The target is a spore cortex-lytic enzyme from Rhodobacterales, and the sequence used here may cover just one domain of it. The binding site is a largely hydrophobic surface of helices and loops, with a few charged side chains among them.

Target sequence: MRTVITAILAATLSASFAAADTSATGKDGAEQPKTIVLFDGKSLREIFAPRKKAPTKITYSRAFVDSLPKVETKLRSDAVVCLAEALYFEARGESVKGQFAVAEVIMNRAEHGSFPDTVCGVINQGTASGRKYQCQFTYNCDGVTNRIHEKDAYERVVKVAHMSLDGAPRGLTDGATHYHTKAVNPRWSRTFPRTTTIGVHHFYRMPTRLTQN

The starting design is a helical minibinder of 64 residues: TLFEYASERYNLKDLRDNPGQAMKIFLQGYFALQDRGAGSLDSPEFQQFQREFQELQEEMRKLP

A model of the two together, with the target as the first chain:
């Protein structure tokens, strides 16, 4: 019975404190019509049939992100590594939702036409000059050696990066290409439309040339 | 099983070496479960999906 492991998720069931009664009391099990056959060949073909509509959201929680498959370091693409490092240095102290929002901005830039057209290109923009503070992501040019000391936080943003690059919907920022903390007021924040606020950041979209026509 | 399904549709060595495609498969399964009301962490269906995906990854790692 696969639910043996479900009973281990009884820990997640911190939620199911009630469940302590885990033992077959009479009030539960049946309420959960478990169709274990979901993972036979027929069911899997139905599950993986092409979707008619794009997914609209995911769960923006640490627990969900931590549940994602691990990817071995040697198999991580350059895009994943660039994005994970950007998220680590720019957003590791923020909620997972904030981390996805920053990832969304970076990818929106790569598609915008006014920025480099790759994730790594966006993240490394301005570093070729070799001058301190001439780059878009300051950790790449602030003269400080970039050390990753918080390994659990790093592994989490690697999973965020994988999800962002490999199919998570971009529903957080409405196409934002810029953000700033609430403590500052950049000049472009007066002309670009604000699209949302997540945590300590305000998000803004720079118009595309197509929309300017 | 998810392993049997994947074996029918994919070259497993190629899938092992393309974690972006593997993540797409994982997310496709997650979205389908979410559409069926079974996308929460405490859903037995999602937990079974996670276990089968881990098993798929373990089996792919063993390929020569």

Its third helix lies across the site, reaching target residues that include I58, F64, P69 and D166. Its first helix rests against the target's F48, and its fourth covers the target's F39. All structures and outcomes here reflect how a structure prediction model sees the interface, and none was measured in a lab.

## Variant 1: positions 5 and 27

Changing Y to L at position 5 and L to M at position 27 is predicted to be tolerated, with no gain, so the starting design stays. In the binder's first helix, L5 keeps the target's L44 and F48 but loses R45. In the third, the flexible M27 retains target M163 and G167 and also reaches F64. The binder shifts, trading some contacts for others, which may explain the even result.

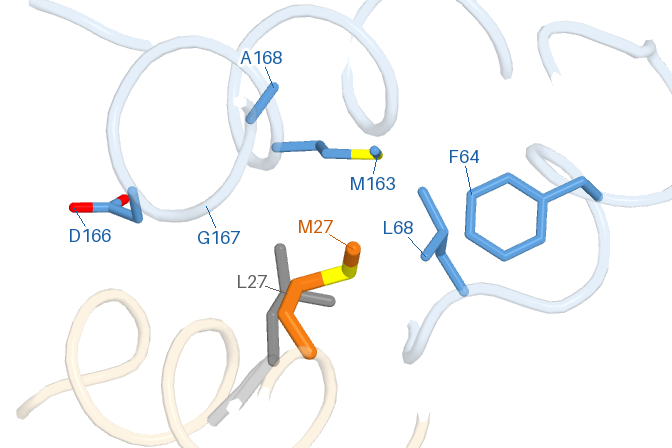
L to M at binder position 27 near target F64, M163 and G167, with the old side chain gray, the new one orange and target residues blue. The close-ups each come from a single predicted structure, whose polar contacts are dashed; only those that persist from model to model count as bonds in the text.

## Variant 2: position 44

P to T at position 44 leaves the modelled interaction about the same and is not kept. The proline, in the fourth helix, only grazes target K34, and threonine finds no lasting partner. This position seems to contribute little to the interface.

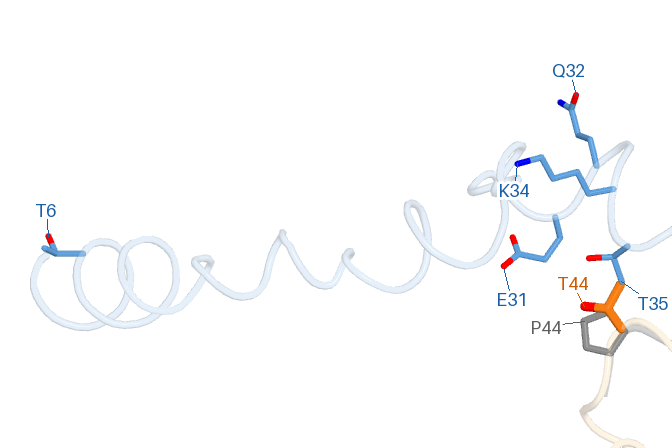
P to T at binder position 44, with target E31, Q32 and K34.

## Variant 3: position 45

E to W at position 45 is predicted to weaken binding. The glutamate, in the fourth helix, rests against target L38. Tryptophan only brushes target Q32, P33 and L38, and the binder moves, suggesting that the large ring finds no snug place here.

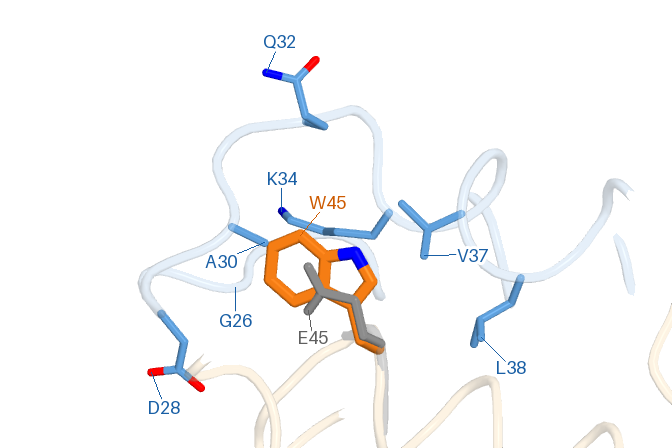
E to W at binder position 45 near target Q32 and L38, with the old binder overlaid on the new pose.

## Variant 4: position 5

On its own, Y to L at position 5 is disfavored by the calculation. Leucine still meets target L44, R45 and F48, but the binder shifts. Despite some new contacts, its T1 loses a backbone hydrogen bond to target F39, and its L27 leaves target G167. The broad tyrosine ring may seat the first helix better, and M27 may have offset its loss in variant 1.

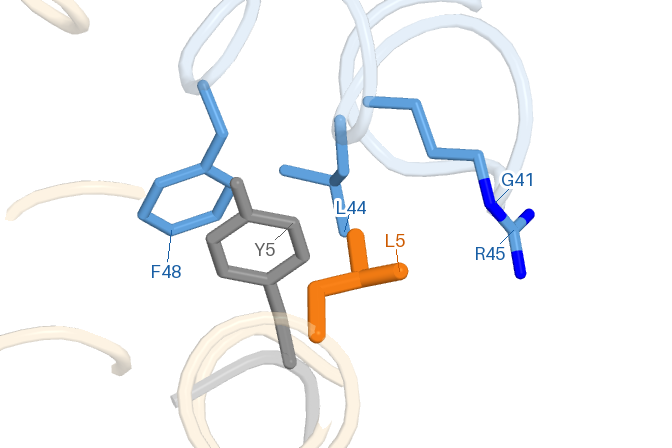
Y to L at binder position 5, with target L44, R45 and F48.

## Variant 5: positions 27 and 51

For L to I at position 27 with R to S at position 51, the predicted effect is negative. Isoleucine keeps leucine's target partners, M163 and G167, while binder position 51, in the fourth helix, has no stable contact in either form. The binder moves, breaking its T1 hydrogen bond and parting its M23 from target D166. Both new residues favor helices less than the old ones, so either could be responsible.

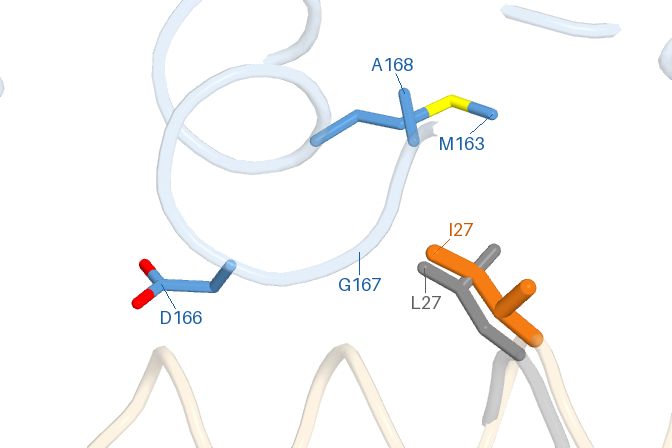
L to I at binder position 27, with target M163, D166 and G167.

## Variant 6: positions 2 and 51

Pairing L to F at position 2 with R to V at position 51 is predicted to be damaging. In the first helix, F2 lies against target F48 as leucine did, and binder V51 has no firm partner. As the pose changes, the binder's M23 and L27 lose target D166 and G167, respectively. The cost cannot be assigned to one mutation.

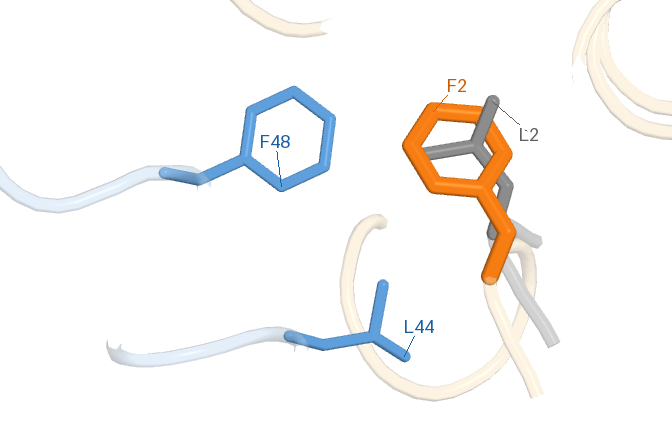
L to F at binder position 2 near target L44 and F48, with the old binder overlaid on the new pose.

## Variant 7: positions 1 and 27

With T to L at position 1 and L to A at position 27, the modelled interaction gets weaker. At the binder's tip, the backbone hydrogen bond to target F39 gives way to a glancing contact with target L44. The small A27 meets target F64 in a shifted pose but no longer covers M163 and G167. Either loss could matter.

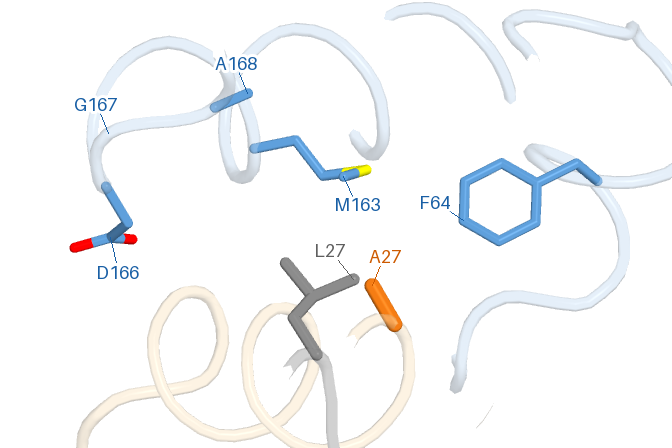
L to A at binder position 27, with target F64, M163 and G167.

## Variant 8: position 17

D to L at position 17 is disfavored by the calculation. The aspartate, in the second helix, only skims target L75, and leucine makes no lasting contact. So small a change at the interface does not explain the result.

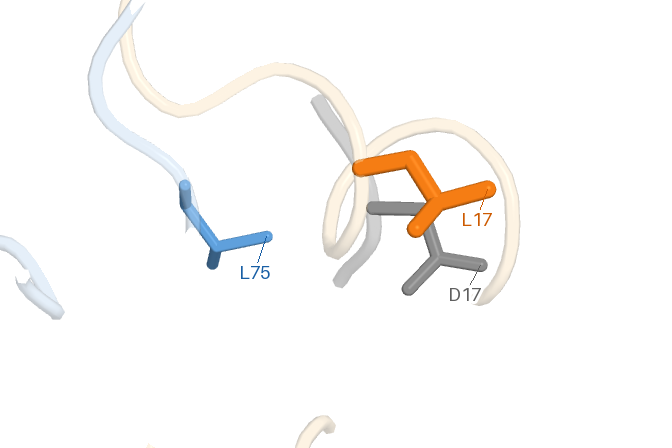
D to L at binder position 17, with target L75.

## Variant 9: positions 19 and 48

Together, P to T at position 19 and Q to H at position 48 are predicted to weaken binding. Early in the third helix, proline sits against target V71 and L75. Threonine keeps V71 and hydrogen bonds to the backbone of target E72, but loses L75. The binder's H48 stays on target F39, as glutamine did. The new bond may not repay the lost hydrophobic contact and altered pose, though neither mutation is tested alone.

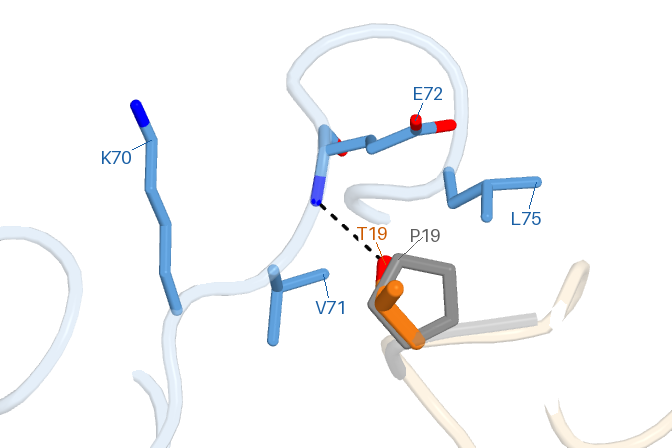
P to T at binder position 19 near target V71, E72 and L75, with the old binder overlaid on the new pose.

## Variant 10: position 20

G to N at position 20 is predicted to be severely damaging. Glycine, in the third helix, lies just within reach of target D166. Asparagine brushes target L75, R76, S77 and H162, and the displaced binder loses contacts with target F39, D166 and G167. Having no side chain here probably lets the helix sit close.

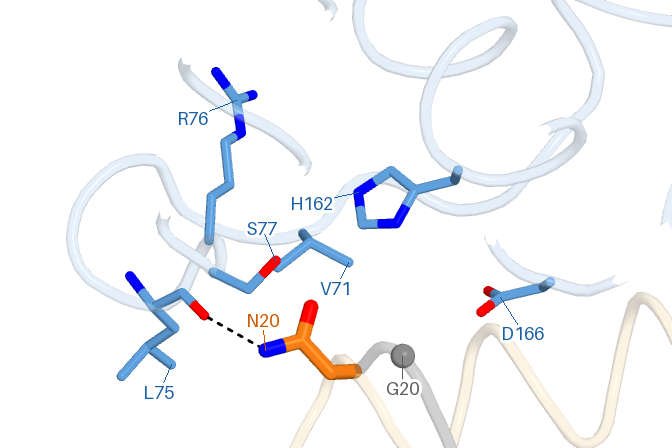
G to N at binder position 20, with target L75, R76, S77, H162 and D166.

## Variant 11: positions 46 and 61

Combining F to I at position 46 with R to S at position 61 has a negative predicted effect. Both fourth-helix positions lose light contacts: F46 with target F64 and S67, and R61 with target E72. The binder also shifts. These peripheral contacts may help orient it, but their roles cannot be separated.

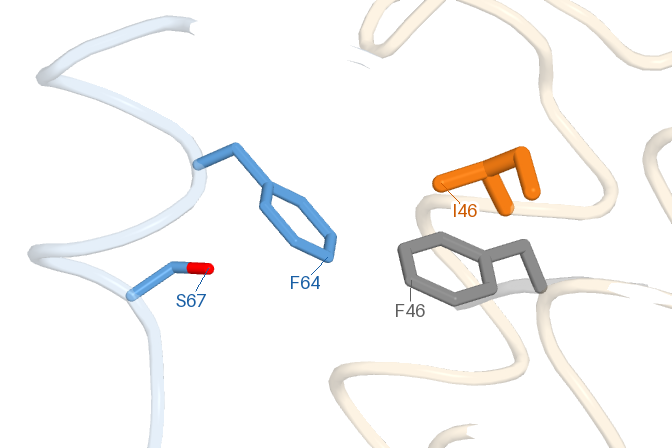
F to I at binder position 46, with target F64 and S67.

## Variant 12: position 22

A to L at position 22 is predicted to be advantageous, and this becomes the best design so far. Neither side chain at this third-helix position holds a contact with the target, so the contacts do not explain the gain. Leucine might improve packing within the binder itself.

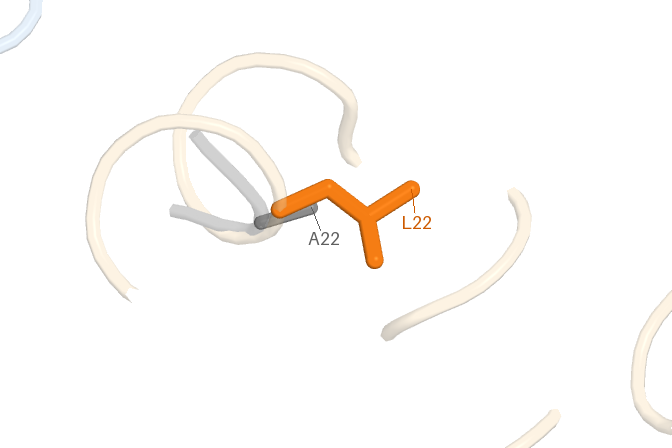
A to L at binder position 22, with no target residue near enough to draw.

## Variant 13: position 49

Adding F to I at position 49 to the L22 design makes the modelled interaction much weaker. Phenylalanine, in the fourth helix, presses against target F39, whereas isoleucine merely grazes target I47. The binder's T1 also loses its hydrogen bond to F39, and its F53 moves from target P69 to F48. The aromatic pairing looks like an anchor that a shorter, branched side chain cannot supply.

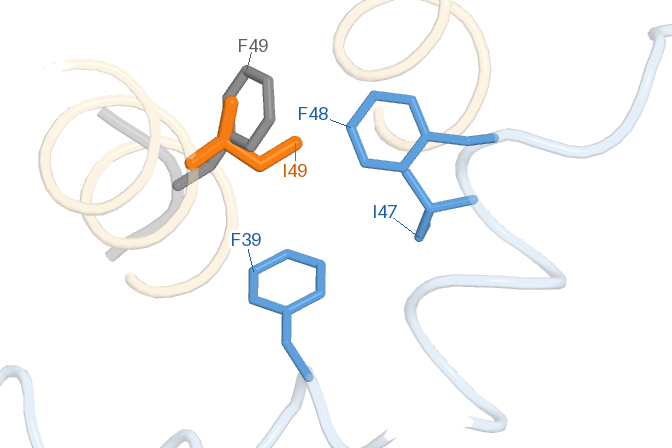
F to I at binder position 49, with target F39, I47 and F48.

## Variant 14: positions 26 and 34

F to Y at position 26 with Q to E at position 34 is favored by the calculation, and both third-helix mutations join L22 in the best design so far. Y26 keeps a ring against target L68 and P69, while E34 gives up glutamine's contact with target K57. The binder's Y30 picks up target I58 and the T59 backbone, contacts also seen in the starting design, and its F46 moves from target S67 to F64. Binder M23 and L27 each lose a contact. Better seating around Y30 could account for the gain, but neither mutation can take sole credit.

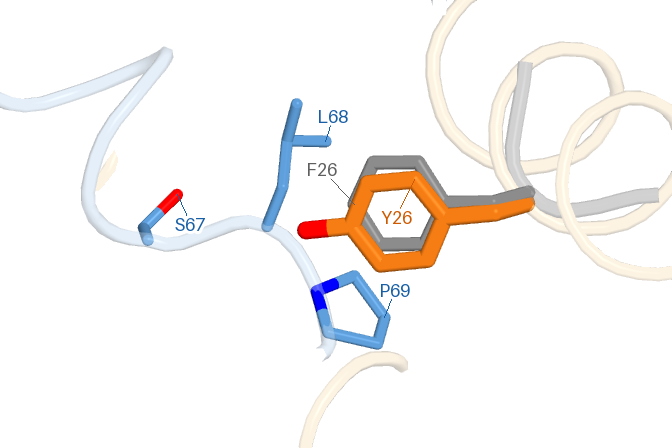
F to Y at binder position 26, with target S67, L68 and P69.

## Variant 15: positions 20 and 31

G to S at position 20 plus F to H at position 31 is predicted to weaken binding. Serine gains a hydrogen bond to target D166. Histidine, also in the third helix, gains one to target Y60, but keeps only I58 of phenylalanine's target partners R51, P55, I58 and P169. Next door, binder Y30 loses its hydrogen bonds to target T59. A smaller, polar ring may suit this patch poorly, though losing glycine could also contribute.

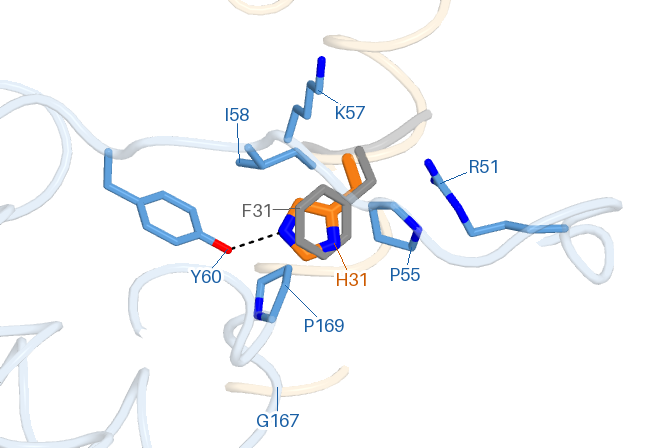
F to H at binder position 31, with target R51, P55, I58, Y60 and P169.

## What this target wants

The best design overall carries A to L at position 22, F to Y at position 26 and Q to E at position 34. It is strongly favored over the start by the calculation, and its interface is predicted with confidence.

Final sequence: TLFEYASERYNLKDLRDNPGQLMKIYLQGYFALEDRGAGSLDSPEFQQFQREFQELQEEMRKLP

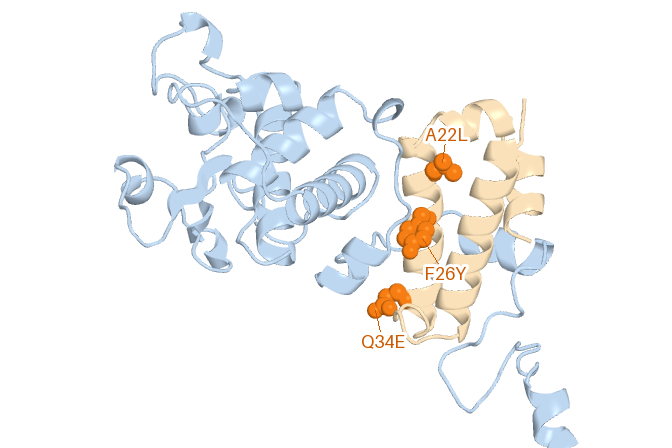
The final complex, with the target pale blue, the binder pale orange and the mutated side chains as orange spheres.

The predictions favor a binder that covers this site with aromatic side chains: F49 on target F39, Y5 on target L44 and F48, Y26 on target L68 and P69, and F31 on target P55, I58 and P169. Polar links accompany them, from binder T1 to the target's F39 backbone, Y30 to target T59, K24 to target D166 and D35 to target R51, although Y30, K24 and D35 are never mutated.

Along the binder's third helix, the predictions favor glycine at 20, leucine at 22 and the pairing of Y26 with E34. Less directly, they support proline at 19 and leucine or methionine at 27. They most strongly disfavor asparagine at 20 and isoleucine at 49. They also argue against tryptophan at 45 and leucine at 17, and suggest caution about giving up hydrophobic packing for a new hydrogen bond.